# Varying a minibinder against the ADP-ribose pyrophosphatase YjhB

The binder covers one helix of its target, the loops at either end of that helix, and a neighbouring patch formed by a later stretch of the chain. This surface mixes charged side chains with nonpolar ones. It belongs to YjhB, a bacterial ADP-ribose pyrophosphatase of the NUDIX family, and the binder is a helical protein of 72 residues.

Target sequence: MKPTVSCVFVCHDGAGRILLAKRSEQARDEPGTWDCGAGALEFGETFEAAVTREVIEEYTAVPQAIEELGVRNVLREDPPSHWVAVIFAVRVDPAEVRIGEPHKFDALTWCTPDDLPSPRHSQLDATLALLHW

Starting binder sequence: SEVEALVRELVAEAEKDEEATLPEAALEVIRQLQKRGLLDLRTSVSEENLAIARRVARALRAAREERERRRQ

Modelled complex:
């Protein structure tokens, strides 16, 4: 079995607020939890290209700036899985943000890292720990 | 400018498919610009390339808002 690469992106307004989306109640795992965006890296894409495509798909917005924050291993058991999460901060214009994939997300919210909605996806806090602003 | 005129033409062409979602239409126009060598969002992403992509998205939104108004 090989690890899978995921690009994880924390969209933000450049003024300290981040964008979270509520996962659909039909989500395969962790339904109804608040999370940032993520998508699998496709063959032939660079990280920034994948992030740009995914932000357009998920939020209907085009990045204004993309910053790599770091890389995490996400290891799970039962069944075993290994994701390599490459994590980015992505500045977007809040006025252009909408749900782009209504089958995946039920709602969006702008919040500060100190005042997050509940419940949250299990990986979100580790992702947000990489922010430096 | 030449890029601005082409973006307008490509947006008009993409909007002929009224069933396309905004993301689908935006990615189609981006693909067409890449085919012509006017944009590279596959291997390197720059502020200039992101600005062009943003112009595409804004033009599509404006076209869809106008279309929605006319249907009322």
């Amino acid at each position: 079995m090989k690890p899978t690469v995921s690009c994880v992106f924390v969209c933000h307004d450049g003024a300290g607020r981040i964008l979270l989306a509520k996962r659909s109640e039909q989500a395969r795992d962790e339904p109804g939890t608040w999370d940032c965006g993520a998508g699998a890296l496709e063959f032939g894409e660079t990280f920034e290209a994948a992030v740009t495509r995914e932000v357009i798909e998920e939020y209907t917005a085009v990045p204004q700036a993309i910053e790599e924050l770091g890389v995490r291993n996400v290891l799970r058991e039962d069944p075993p899985s290994h994701w390599v999460a490459v994590i980015f901060a992505v500045r977007v214009d809040p006025a252009e943000v909408r749900i782009g994939e209504p089958h995946k997300f039920d709602a969006l919210t702008w919040c500060t890292p100190d005042d997050l909605p509940s419940p949250r996806h299990s990986q979100l806090d580790a992702t947000l720990a990489l922010l430096h602003w | 400018s030449e890029v601005e005129a082409l973006v307008r033409e490509l947006v008009a062409e993409a909007e002929k498919d009224e069933e396309a979602t905004l993301p689908e239409a935006a990615l189609e126009v981006i693909r067409q610009l890449q085919k012509r060598g006017l944009l590279d969002l596959r291997t390197s992403v720059s502020e200039e390339n992101l600005a062009i992509a943003r112009r595409v998205a804004r033009a599509l939104r404006a076209a869809r808002e106008e279309r929605e108004r006319r249907r009322q």

All structures and outcomes here are computed predictions, untested by experiment. Each step mutates the reference, meaning the best design so far, and is judged against it. Mutations are always in the binder.

## 1. Positions 11 and 49

Problem: What comes of changing V to I at position 11 and N to G at position 49?

Solution: The pair is predicted to be helpful and is carried forward. Neither position 11, in helix 1, nor position 49, in helix 3, has a steady contact with the target before or after. The contacts do not explain the gain, and neither mutation can be credited alone.

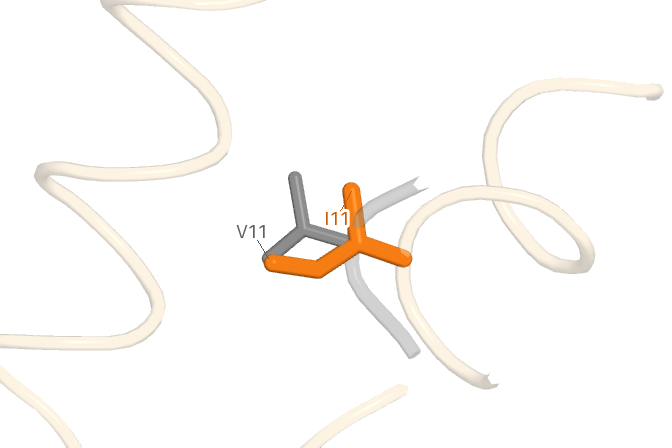
V to I at position 11, with the old side chain gray and the new one orange; target residues, blue in close-ups, are too distant to be drawn here. Dashes in these pictures mark polar contacts in a single prediction; a bond that most other predictions lack is treated as absent in the text.

## 2. Position 57

Problem: How does A to M at position 57, in helix 3, fare?

Solution: It is predicted to bind far better and becomes the reference. Alanine only grazes target V62, whereas methionine rests against target T60. Binder L22 also reaches target T60, binder P23 meets target G100, and binder R42 gains a hydrogen bond to the backbone of target F43, although binder L50 leaves target P63. The long, flexible, nonpolar side chain probably fills space that alanine leaves open.

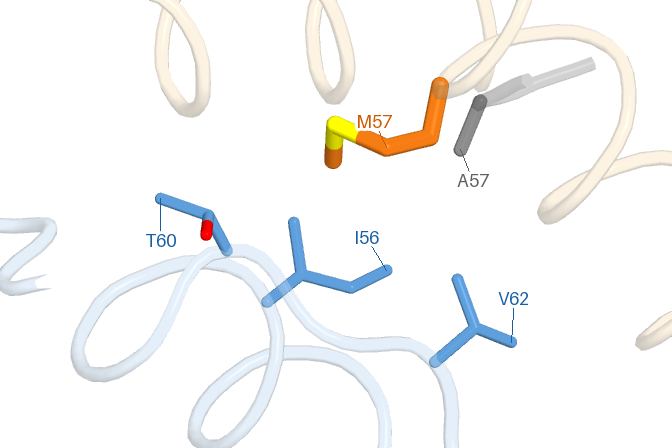
A to M at position 57, with target I56, T60 and V62.

## 3. Position 43

Problem: What happens with T to L at position 43, in the loop between helices 2 and 3?

Solution: Predicted binding is far worse, so threonine stays. Binder T43 makes a backbone hydrogen bond to target T46, while the leucine variant cannot be placed reliably on the target. A small polar residue may support the shape of this loop, but the uncertain pose leaves the cause open.

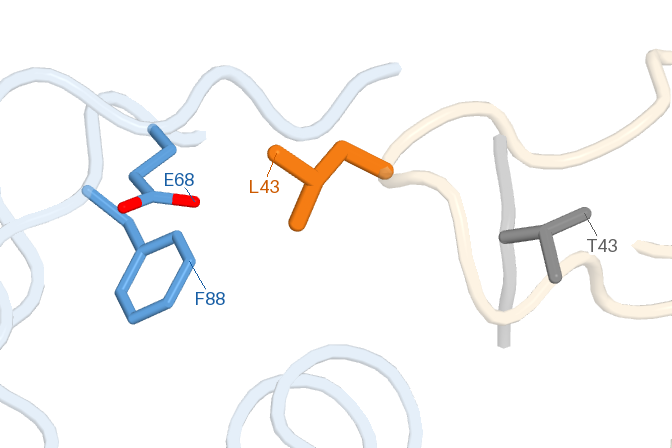
T to L at position 43, with the old binder laid onto the new pose and target E68 and F88 drawn.

## 4. Position 42

Problem: In the same loop, what is the effect of R to N at position 42?

Solution: The mutation is predicted to be harmful and is dropped. Binder R42 forms a salt bridge with target E42 and hydrogen bonds to the backbone of target F43. Asparagine loses these, though it keeps the backbone-to-backbone bond with target T46 and adds further hydrogen bonding there. Nearby, binder T43 loses its bond to target T46 and binder V45 comes off target A49, suggesting an unfavorable shift of the loop.

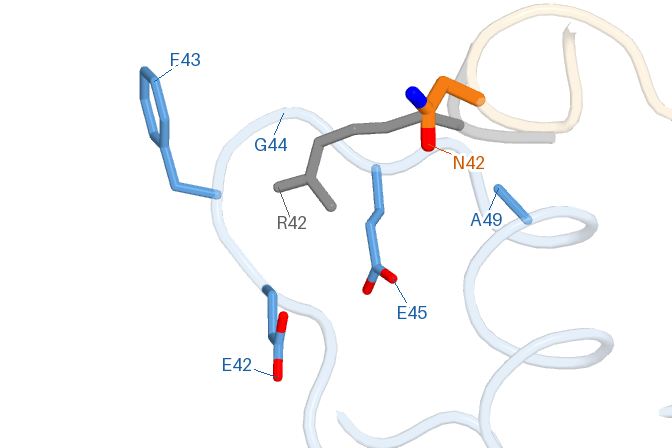
R to N at position 42, with target E42, F43, G44, E45 and A49.

## 5. Positions 54 and 57

Problem: What if helix 3 takes R to E at position 54 and M to E at position 57?

Solution: This variant is predicted to bind far worse, and the reference stands. Binder R54 lies against target V62, hydrogen bonds to the backbone of target V62 and P63, and forms a salt bridge with target E96. Binder M57 covers target T60. With glutamate at both sites, no dependable pose emerges. Repulsion from target E96 and lost nonpolar packing are plausible causes, but they cannot be separated here.

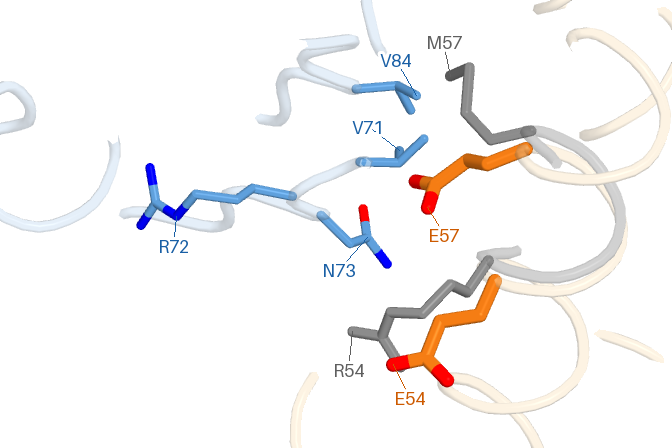
R to E at position 54 and M to E at position 57, with the old binder laid onto the new pose and target V71, R72, N73 and V84 drawn.

## 6. Position 26

Problem: How does the design respond to A to Y at position 26, in helix 2?

Solution: It is predicted to bind worse, so alanine remains. Alanine just brushes target I56. Tyrosine packs against it, but binder P23 and L27 lose their own contact with that residue, and binder L50 loses target V62. The large ring seems to gain its place by displacing its neighbours.

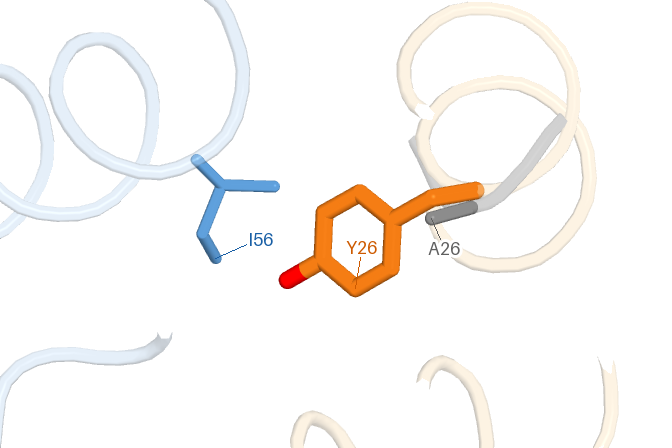
A to Y at position 26, with target I56.

## 7. Positions 50 and 54

Problem: What follows from L to V at position 50 and R to N at position 54, both in helix 3?

Solution: Together they are predicted to be harmful, and neither is kept. Position 50 trades target V62 for Q64. Binder N54 still touches target V62 but lacks arginine's hydrogen bonds and salt bridge. The binder loop also rearranges: among other changes, L41 gains target T52 while V45 loses target E48. The shorter reach at position 54 may matter, though this pair does not isolate it.

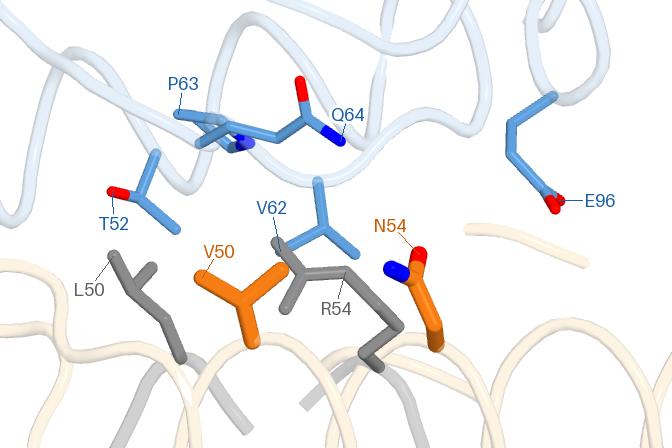
L to V at position 50 and R to N at position 54, with target T52, V62, P63, Q64 and E96.

## 8. Position 23

Problem: What does P to V at position 23, in helix 2, do?

Solution: The prediction is for worse binding, and proline is retained. It nestles against target I56, E57, T60 and G100, of which valine keeps only E57. Binder L27 also loses target R53 and I56. Since both side chains are nonpolar and similar in size, the difference probably lies in proline's ring shape or its constraint on the backbone.

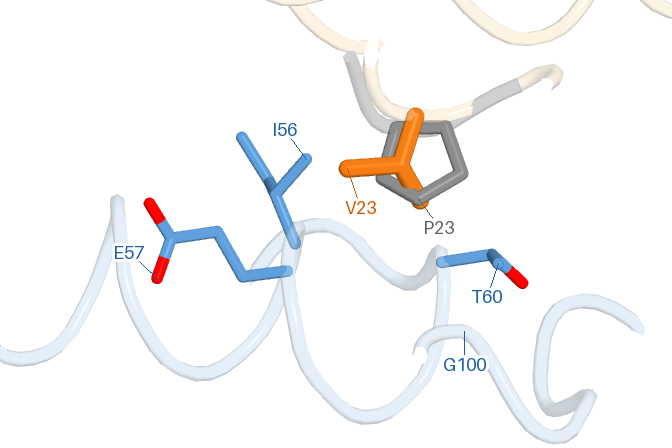
P to V at position 23, with target I56, E57, T60 and G100.

## 9. Positions 26 and 42

Problem: How do A to M at position 26 and R to S at position 42 fare together?

Solution: They are predicted to be very harmful and are discarded. Binder M26 packs against target I56 and T60, but binder S42 only skims target T46 and E48, without arginine's polar bonds. Elsewhere in the binder, I30 and L41 gain contacts while L22, T43 and V45 lose some. The new packing apparently fails to offset the losses, and the blame cannot be assigned to either mutation.

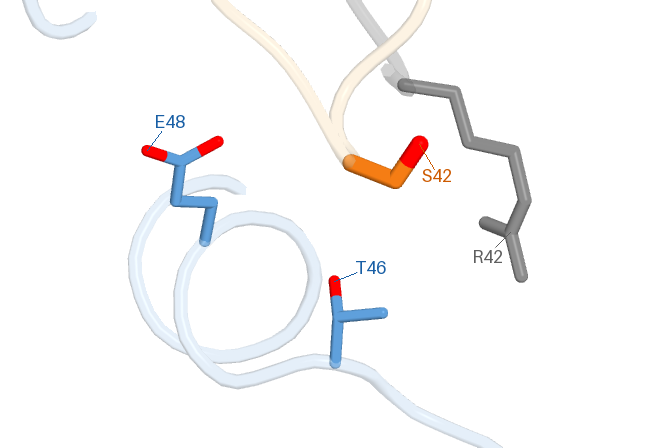
R to S at position 42, with the old binder laid onto the new pose and target T46 and E48 drawn.

## 10. Position 23

Problem: What is the result of P to D at position 23?

Solution: The variant is predicted to bind far worse and is set aside. Aspartate still meets target I56 and E57, but loses T60 and G100 and brings a negative charge close to target E101. Repulsion, added to the loss of proline's shape, may explain why it costs more than valine.

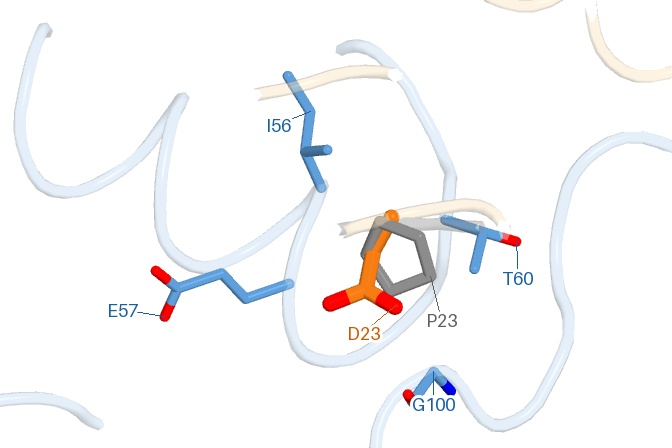
P to D at position 23, with target I56, E57, T60 and G100.

## 11. Position 54

Problem: What about R to V at position 54?

Solution: Valine is predicted to be harmful, so arginine stays. Packing against target V62 survives, but the hydrogen bonds to the target backbone and the salt bridge with target E96 disappear. This single mutation suggests that arginine's charged tip contributes something that nonpolar contact cannot replace.

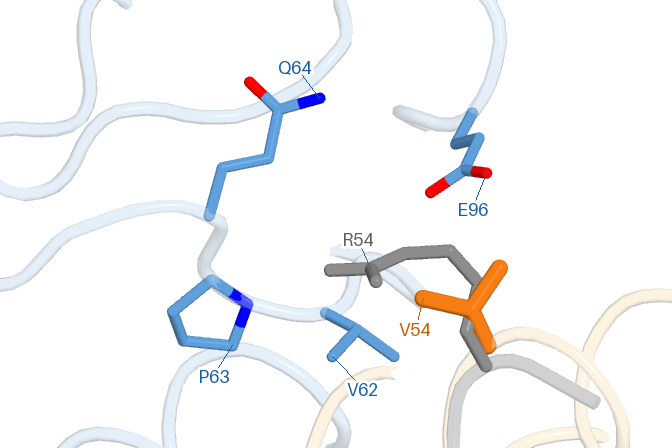
R to V at position 54, with target V62, P63, Q64 and E96.

## 12. Position 42

Problem: How does R to Q at position 42 compare with the reference?

Solution: It is predicted to be harmless, with no clear gain, and is not adopted. Glutamine makes only glancing contact with target G44, E45, T46 and A49, giving up the salt bridge to target E42 and the hydrogen bonds to target F43 and T46. Those bonds therefore appear dispensable, and losing them cannot by itself explain the other results at this position.

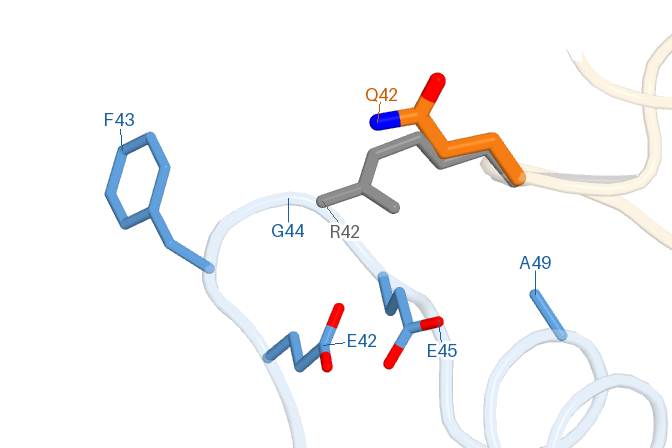
R to Q at position 42, with target E42, F43, G44, E45 and A49.

## 13. Position 6

Problem: What happens with L to A at position 6, in helix 1?

Solution: This design is predicted to bind better and takes over as the reference. Neither leucine nor alanine has a lasting contact with the target, so the contacts offer no explanation. An indirect effect on the binder's fold is possible.

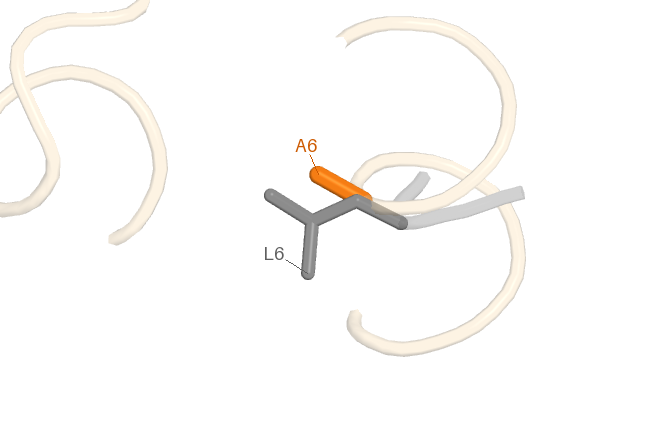
L to A at position 6, with no target residue near enough to draw.

## 14. Position 8

Problem: Also in helix 1, what does R to E at position 8 do?

Solution: Predicted binding is about the same, and the reference keeps arginine. Neither side chain engages the target steadily, which may be why reversing the charge matters so little.

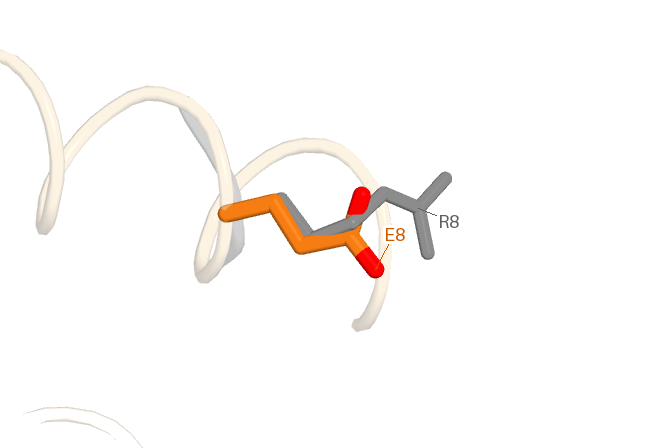
R to E at position 8, with no target residue near enough to draw.

## 15. Position 47

Problem: What is the effect of E to Q at position 47, in helix 3?

Solution: The mutation is predicted to be neutral and is not carried forward. Glutamate has no steady target contact, whereas glutamine hydrogen bonds to the backbone of target Q64, and binder L50 gains contact with target P63. The new hydrogen bond may do little more than replace one with water.

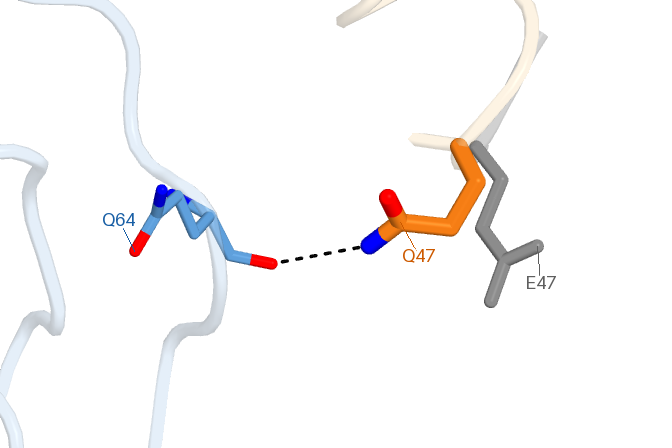
E to Q at position 47, with target Q64.

## 16. Positions 30 and 61

Problem: What comes of I to Y at position 30, in helix 2, with R to Q at position 61, in helix 3?

Solution: The pair is predicted to bind far worse and is rejected. Tyrosine presses against target I56, which isoleucine hardly reaches. Binder R61 hydrogen bonds to target T60 and to the backbone of target T60 and E96, despite lying near the like charge of target R98. Glutamine merely brushes that arginine. A new salt bridge from binder R58 to target E96 does not rescue the design. Lost hydrogen bonds, crowding by tyrosine, or both could be responsible.

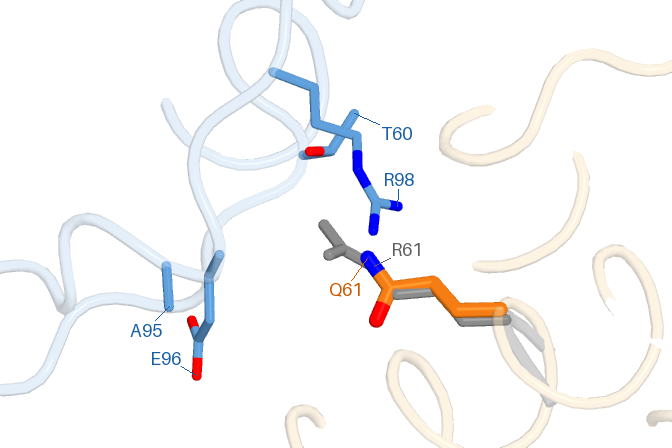
R to Q at position 61, with target T60, A95, E96 and R98.

## 17. Positions 42 and 44

Problem: How does the loop respond to R to K at position 42 and S to L at position 44?

Solution: The combination is predicted to be harmful, leaving the reference unchanged. In this reference, binder R42 holds target T46 through a backbone-to-backbone hydrogen bond. Lysine keeps the charge but only grazes target G44, E45, T46 and A49, and leucine loses serine's light touch on target T46. Glutamine at position 42 has similarly faint contacts without penalty, so the contacts do not settle the cause.

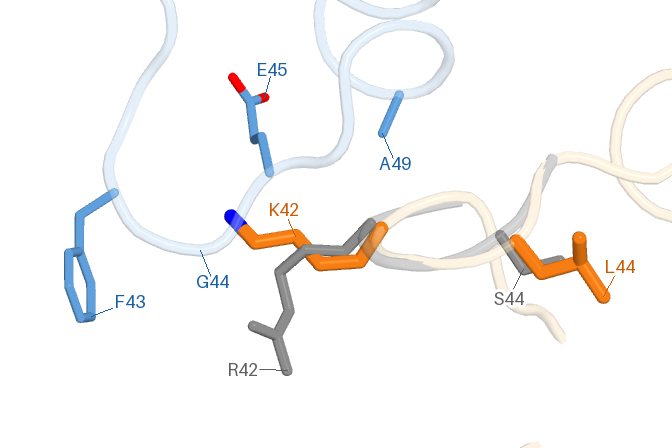
R to K at position 42 and S to L at position 44, with target F43, G44, E45 and A49.

## The best design and what the target favors

The best design is the one from step 13, predicted to bind far better than the start and with a confidently modelled interface. It carries L to A at position 6, V to I at position 11, N to G at position 49 and A to M at position 57.

Final binder sequence: SEVEAAVRELIAEAEKDEEATLPEAALEVIRQLQKRGLLDLRTSVSEEGLAIARRVMRALRAAREERERRRQ

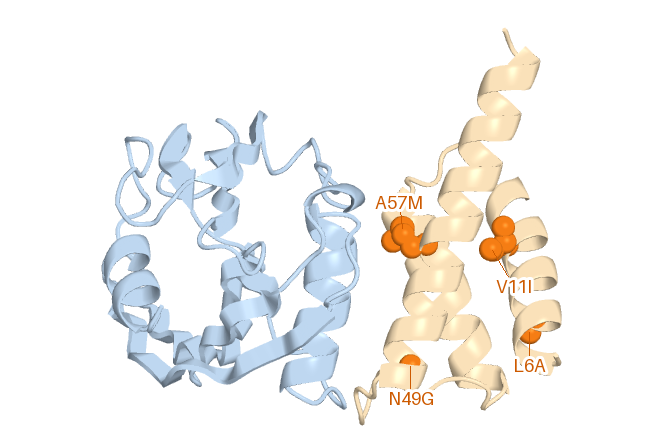
The whole final complex, with the target pale blue, the binder pale orange and the side chains that differ from the start as orange spheres.

The predictions favor nonpolar cover over target I56, T60 and V62. The clearest cases are methionine at binder position 57 and proline at position 23, accompanied by binder L22, L27, L50 and A53. Beside this patch they favor arginine at position 54, which reaches both the target backbone and target E96. Arginine at position 61 probably serves a similar hydrogen-bonding role, though it is changed only as part of a pair.

In the binder loop that meets target T46, the predictions favor keeping threonine at position 43, while position 42 accepts arginine or glutamine. Binder V45 adds packing against target E48 and A49.

They disfavor aspartate at position 23, paired glutamates at positions 54 and 57, leucine at position 43 and asparagine at position 42. Extra bulk facing target I56 also looks unfavorable, most clearly tyrosine at position 26, whose new contact comes at the expense of those its neighbours already make.